Mutating a nanobody against a Pseudomonas acyl carrier protein

The target, an acyl carrier protein from an unclassified Pseudomonas: METKRDKTQLTKAIIDLFVSTIGFIPRDAVTLKTNFIRDFAIIDDDLTCFMMQVKWQYQLKPEAGDWERIETIEEVVDLILAKPDL

The starting nanobody, numbered sequentially along its chain: QVQLVESGGGSVQAGGSLRLSCVASGDTFGILMLGWFRQAPGKEREGVAALFKRNGNTYYADSVKGRFTVSLDNAKNTVYLQMNSLKPEDTALYYCAADAKLAGSSSWYDVSEYWGQGTQVTVSA

A model of the two together, with the target as the first chain:
């Protein structure tokens, strides 16, 4: 049974996962507006690993179009919040 | 192409243990994640545990945390699920799964999913 998620707490969790996965980015450099396509020279495999960990942590079942438009931390958070509570 | 073959399913009394194995073969170079899903009759398939090869991070469904452990033997391309303190609600068909990144310069979201055929776990009260 999943509980309703607070956007503020979720944002902190997603940023923590992003920083721990990418490894070279200072935590204080990352915000909701961080665009991980344009703001850092991220190797595609690192970003893929981050997003697949998000999929697993939040049990997401994304459709093909859901991933390709995501570029910011806020968009990741919003994807998770759009998942209906079970 | 990646092939996944599960083994180790069976019947056990509540409180018992089982260890599932999944051997990955074929084009395994691009695998980013190996993990386990399960599906009970009349329910949606759910993620159970995952291991990410790049950093060794593991993830577990809340219902199995503290009871199940996922691990990887890289030399054998084999992922394991150690299931302890089994409960009747753990009864399900357990699938091995892999996420693999296609080679080349494709977009980060271009990930292929591979699935095994499943192995049955039945836990009696």
């Amino acid at each position: 049974m999943e509980t309703k998620r607070d956007k503020t707490q979720l944002t902190k969790a997603i940023i923590d996962l992003f920083v721990s996965t990418i490894g070279f980015i200072p935590r204080d450099a990352v915000t909701l507006k961080t665009n991980f396509i344009r703001d850092f020279a991220i190797i595609d495999d690192d970003l893929t690993c981050f997003m697949m960990q998000v999929k697993w942590q939040y049990q997401l079942k994304p459709e093909a179009g859901d991933w390709e438009r995501i570029e910011t931390i806020e968009e990741v958070v919003d994807l998770i919040l759009a998942k209906p509570d079970l | 192409q990646v092939q996944l073959v599960e083994s180790g399913g069976g019947s056990v009394q509540a409180g018992g243990s089982l260890r599932l194995s999944c051997v990955a073969s074929g084009d395994t170079f691009g695998i980013l994640m190996l993990g386990w899903f399960r599906q009970a009759p009349g329910k949606e398939r759910e993620g159970v545990a995952a291991l990410f090869k790049r950093n060794g991070n593991t993830y577990y469904a809340d219902s199995v945390k503290g009871r199940f452990t996922v691990s990887l033997d890289n030399a054998k391309n084999t992922v394991y699920l150690q299931m302890n303190s089994l409960k009747p609600e753990d009864t399900a068909l357990y699938y091995c799964a892999a996420d693999a990144k296609l080679a080349g310069s494709s977009s980060w979201y271009d990930v292929s999913e591979y699935w095994g055929q499943g192995t049955q776990v039945t836990v009696s009260a």

Nothing here was measured: every structure and every effect on binding is a computed prediction.

Round 1. What happens when the nanobody's CDR2 takes A50S and F52H?

Prediction: The pair is predicted to be neutral and is not kept. Ser50 lies against target Trp56, as alanine did, and adds a hydrogen bond to target Gln53. The smaller, more polar His52 keeps phenylalanine's contact with target Cys49 but loses Met52 and Gln53. Gain and loss may cancel.

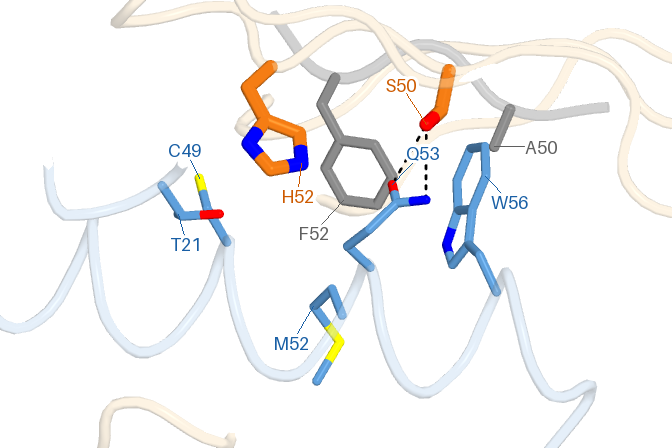
A50S and F52H near target Cys49, Met52, Gln53 and Trp56, with old side chains gray, new ones orange and target residues blue. Here and below, any dashes link polar atoms that lie close in one sampled model; the text goes by what most predictions agree on, which may be fewer bonds.

Round 2. How does A103P, in CDR3, affect binding?

Prediction: It is predicted to be harmless but is not adopted. Neither alanine nor proline makes lasting contact with the target, and the loop seems to tolerate the stiffer backbone.

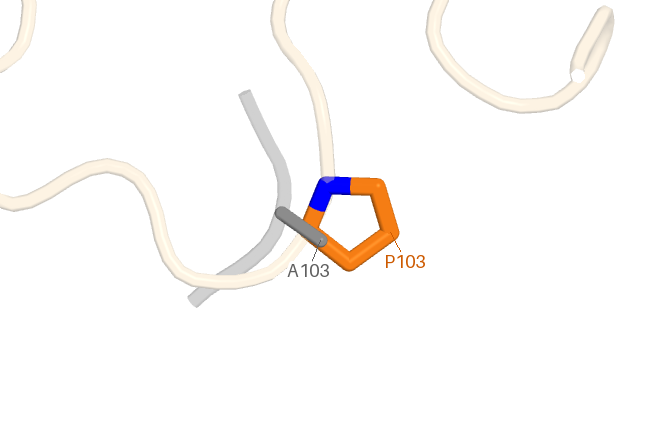
A103P, with no target residue close enough to draw.

Round 3. What does V111T do in CDR3?

Prediction: The mutant is predicted to bind more tightly and becomes the working design. Threonine has valine's shape, with a hydroxyl replacing a methyl, and rests on the same target residue, Met52. Target Cys49 meanwhile trades binder Phe52 for binder Arg54. Threonine gains no hydrogen bond to the target, so the contacts leave the improvement unexplained.

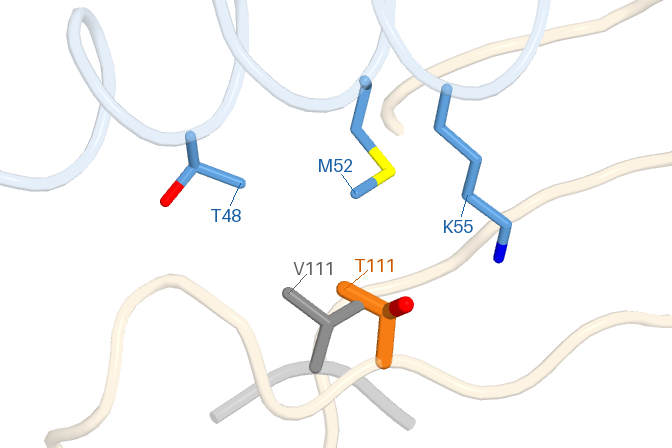
V111T beside target Thr48, Met52 and Lys55.

Round 4. What comes of combining N55F in CDR2 with T111I in CDR3?

Prediction: Predicted affinity is lower, and both are dropped. Asn55 only grazed the target, whereas Phe55 settles against its Thr21 and Ile22. Ile111 reaches target Met51 as well as Met52. However, binder Arg54 loses its salt bridge to target Asp45 and its contact with Cys49. The added hydrophobic bulk may come at the expense of charge pairing.

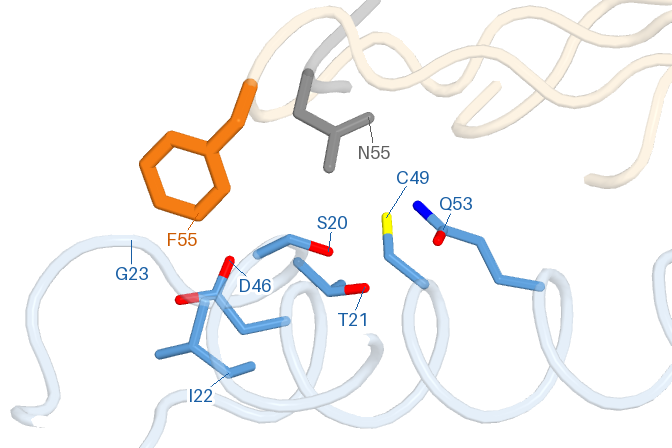
N55F near target Ser20, Thr21, Ile22 and Gln53.

Round 5. How does the working design respond to R54Y in CDR2 and Y109N in CDR3?

Prediction: It is predicted to bind more weakly, so neither stays. Arg54 formed salt bridges with target Asp45 and Asp46. Uncharged tyrosine hydrogen-bonds to Asp46 and still touches Cys49, but cannot replace those bridges. Tyr109 lay against target Trp67 and Glu68 and hydrogen-bonded to the latter, while the shorter asparagine hardly reaches them. Either loss could be responsible.

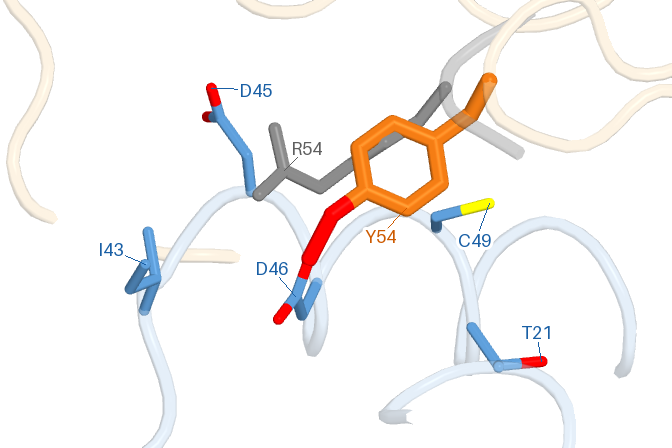
R54Y beside target Asp45, Asp46 and Cys49.

Round 6. What is the effect of two histidines in CDR2, F52H and R54H?

Prediction: The pair is predicted to be strongly deleterious and is discarded. His52 touches only target Cys49, giving up phenylalanine's packing on Met52, Gln53 and Trp56. His54, shorter than arginine and mostly uncharged, holds no stable contact, and binder Asn57 loses its hydrogen bond to target Gln53. Since F52H was tolerated alongside A50S in round 1, suspicion falls on the lost salt bridges at position 54, though neither mutation is tested alone.

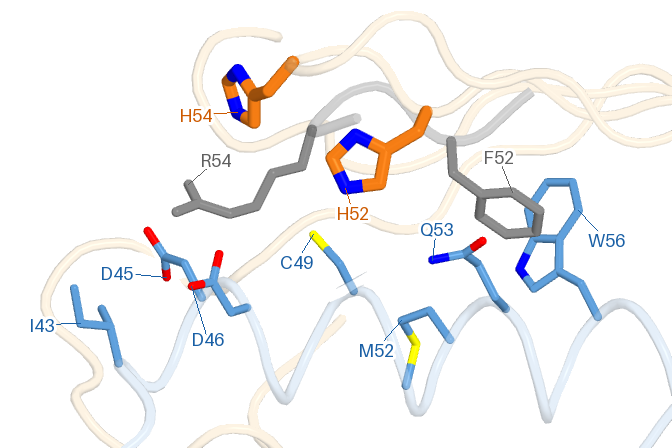
F52H and R54H near target Asp45, Asp46, Cys49, Met52 and Trp56.

Round 7. What does N55F do on its own in CDR2?

Prediction: It is predicted to be neutral, and the working design stands. The ring lies against target Thr21, Ile22 and Asp46, where asparagine only skimmed the surface, so more contact need not mean higher predicted affinity. This also suggests that the setback in round 4 came from T111I or from the combination.

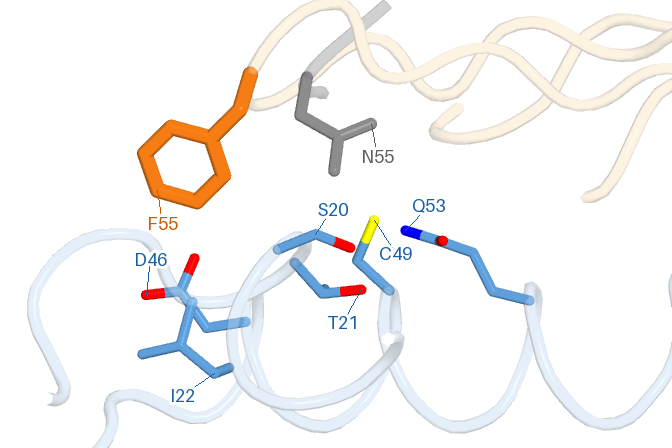
N55F beside target Thr21, Ile22 and Asp46.

Round 8. What follows from R54K in CDR2 together with D99E in CDR3?

Prediction: Predicted affinity is higher, and both join the working design. Lys54 keeps the salt bridge to target Asp46 and the contact with Cys49, exchanging Asp45 for Thr21. The longer Glu99 still touches target Met52 but loses aspartate's bonds to target Lys55 and Trp56. Elsewhere, binder Met33 reaches target Met52 and binder Asn55 hydrogen-bonds to Gln53, while binder Tyr109 leaves Trp67. With both charges preserved, the gain may reflect a resettled interface, but neither mutation can be credited alone.

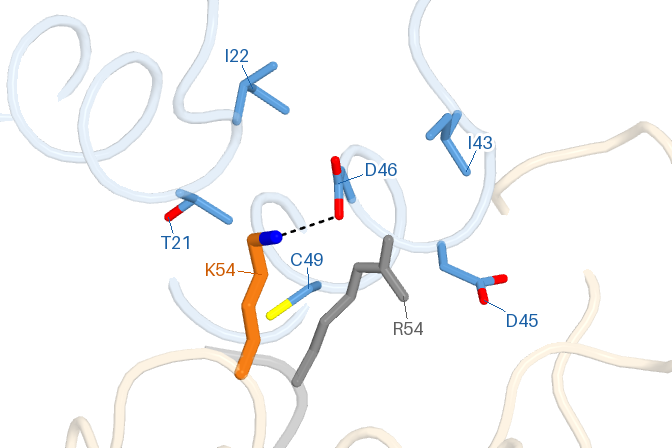
R54K near target Thr21, Asp45, Asp46 and Cys49.

Round 9. How does Y109R fare in CDR3?

Prediction: It is predicted to be harmful, so tyrosine stays. Arginine keeps the contact with target Glu68 and adds hydrogen bonds to the backbone of Glu68 and Ile70, but forms no salt bridge. Binder Met33, Lys54 and Lys101 lose contact with target Met52, Thr21 and Thr48, respectively. The new bonds may draw the nanobody away from better packing elsewhere.

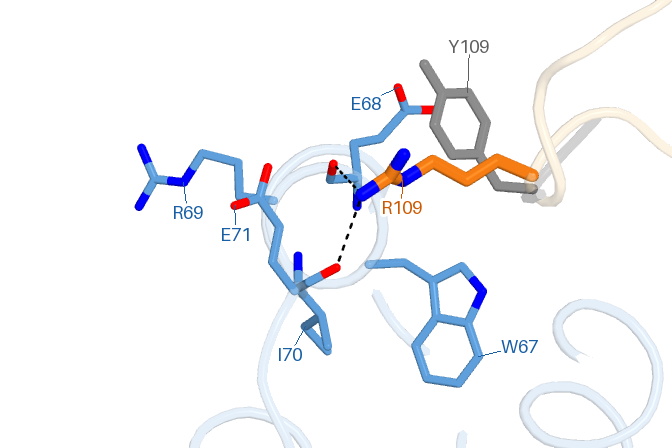
Y109R beside target Trp67, Glu68 and Ile70.

Round 10. What if F52Y and Y59F add one hydroxyl to CDR2 and remove another?

Prediction: This variant is predicted to bind more weakly and is set aside. Tyr52 keeps target Gln53 but exchanges phenylalanine's contacts with Met52 and Trp56 for Cys49. Phe59 still lies along target Gln53 and Gln57, but lacks tyrosine's hydrogen bond to Gln53 and leaves Trp56. Both rings thus part from the tryptophan, a plausible cost that cannot be assigned to either alone.

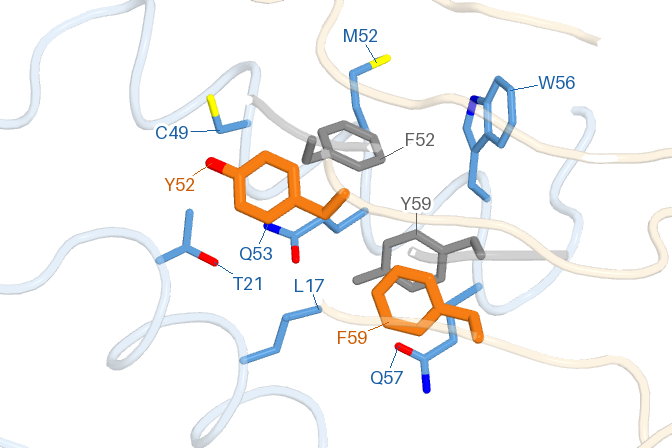
F52Y and Y59F near target Cys49, Met52, Gln53, Trp56 and Gln57.

Round 11. What do S106T and Y109F do in CDR3?

Prediction: Predicted affinity is essentially unchanged, and neither is retained. Thr106, like serine, only brushes target Asp44. Phe109 rests on target Glu68 as tyrosine did, suggesting that the ring matters more than its hydroxyl here.

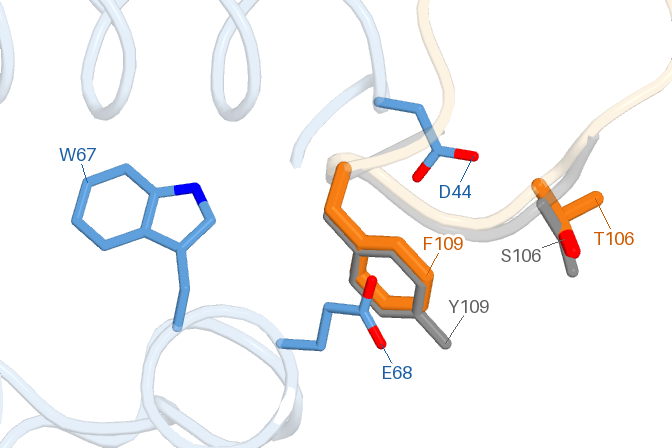
S106T and Y109F near target Asp44, Trp67 and Glu68.

Round 12. What is the result of two arginines in CDR2, N55R and Y59R?

Prediction: Together they are predicted to be deleterious and are dropped. Asn55 and Tyr59 both hydrogen-bonded to target Gln53, and neither arginine does. Arg55 instead touches target Thr21 and bonds to the backbone of Ser20, while Arg59 stays against Trp56 and bonds to Gln57. New salt bridges form elsewhere, but apparently do not make up for leaving Gln53 and for binder Lys54 losing Thr21 and Cys49.

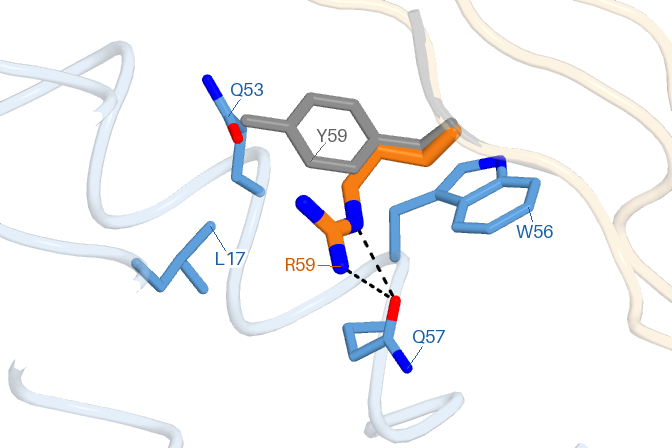
Y59R near target Gln53, Trp56 and Gln57, with the old binder laid onto the new pose.

Round 13. What does S106T do by itself in CDR3?

Prediction: It is predicted to be harmless and is not taken up. With or without the extra methyl, this side chain sits at the fringe of the interface, scarcely meeting target Asp44.

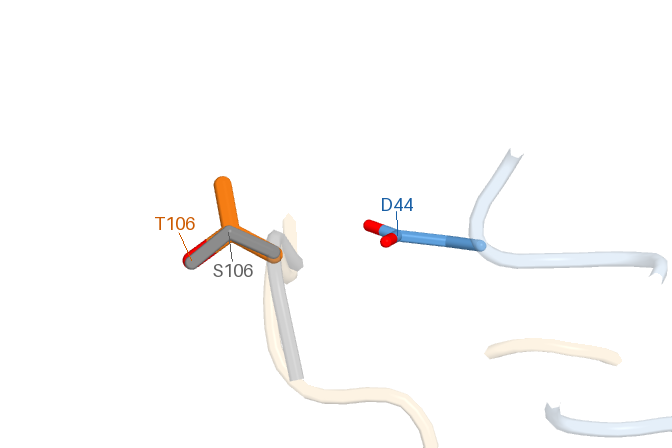
S106T near target Asp44.

Round 14. How do A50V and Y59F act together in CDR2?

Prediction: The design is predicted to bind much more weakly, and both are rejected. Val50 touches target Trp56, as alanine did, while Phe59 again loses that contact and the hydrogen bond to target Gln53. The drop exceeds that in round 10, which also included Y59F. Branched valine may crowd a spot that suits small side chains, although the contacts do not show this directly.

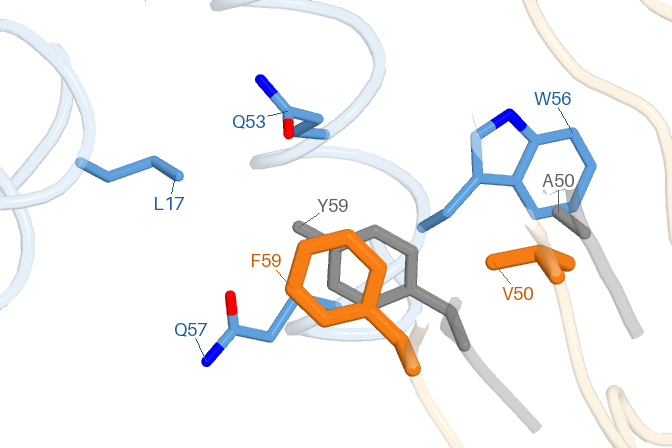
A50V and Y59F near target Gln53, Trp56 and Gln57.

Round 15. What about S106A in CDR3?

Prediction: This mutation is predicted to be neutral, and serine remains. Alanine makes the same glancing contact with target Asp44, so the hydroxyl appears dispensable.

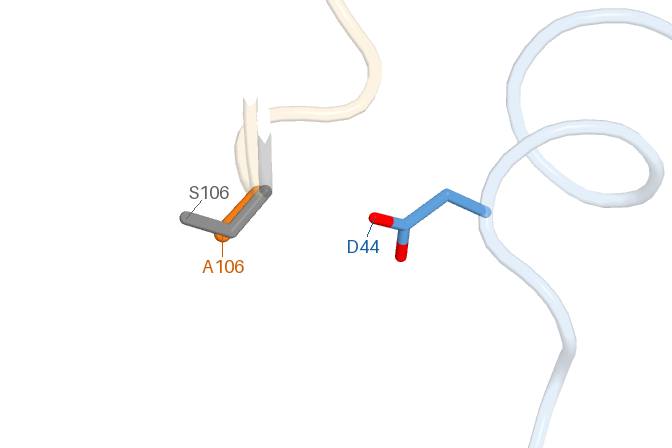
S106A near target Asp44.

Round 16. What happens with N55T in CDR2 and A100G in CDR3?

Prediction: The pair is predicted to be beneficial and is carried forward. Thr55 keeps asparagine's hydrogen bond to target Gln53 and adds packing against Thr21. Binder Lys54 trades its packing on Thr21 and Cys49 for a hydrogen bond to the Thr21 backbone, and framework Asp62 bonds to target Gln59. Position 100 has no lasting target contact as either alanine or glycine. Threonine offers the more visible explanation, but a more flexible CDR3 could also contribute.

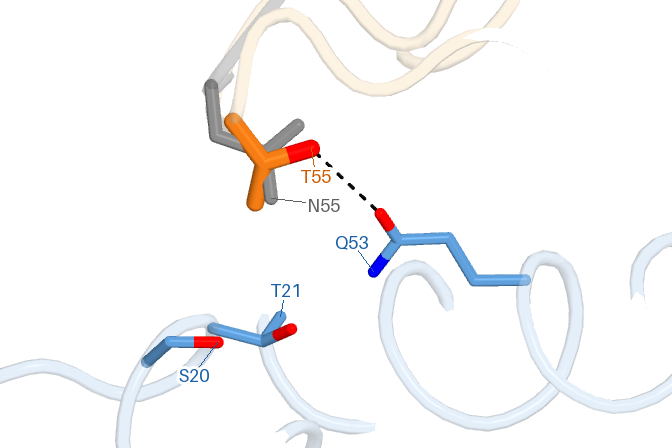
N55T beside target Ser20, Thr21 and Gln53.

The best design overall carries R54K, N55T, D99E, A100G and V111T. It is predicted to bind much more tightly than the starting nanobody, and its interface is modelled with confidence.

Its sequence: QVQLVESGGGSVQAGGSLRLSCVASGDTFGILMLGWFRQAPGKEREGVAALFKKTGNTYYADSVKGRFTVSLDNAKNTVYLQMNSLKPEDTALYYCAAEGKLAGSSSWYDTSEYWGQGTQVTVSA

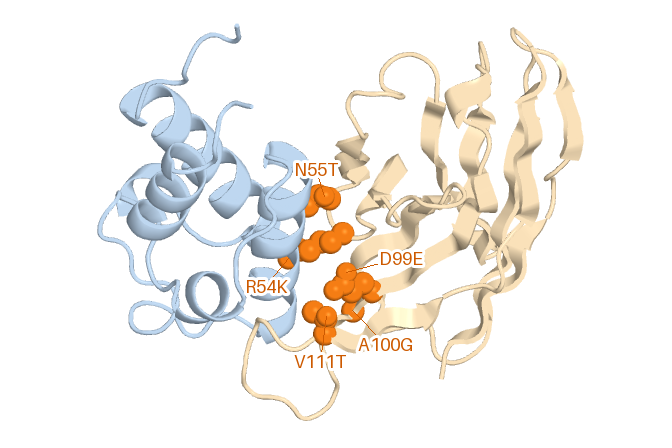
The final complex, with the target pale blue, the binder pale orange and side chains that differ from the start as orange spheres.

The predictions favor a binder that covers the target's helical face around Met52 and Trp56 with hydrophobic side chains, here Leu32, Met33, Phe37 and Phe52, alongside a small residue at position 50. Binder Trp108, never varied, adds packing against target Leu47, Met51 and Trp67. Target Gln53 takes hydrogen bonds from binder Thr55, Asn57 and Tyr59, and the acidic patch from Asp44 to Asp46 pairs with positive charges at binder positions 54 and 101.

The modelled results also favor an aromatic ring at binder position 109 and threonine at 111, while positions 103 and 106 tolerate the changes tried. They argue against removing the charge at 54, replacing Tyr59, putting arginine at 109 or adding bulk at 50 or 111, although most of these warnings rest on paired mutations.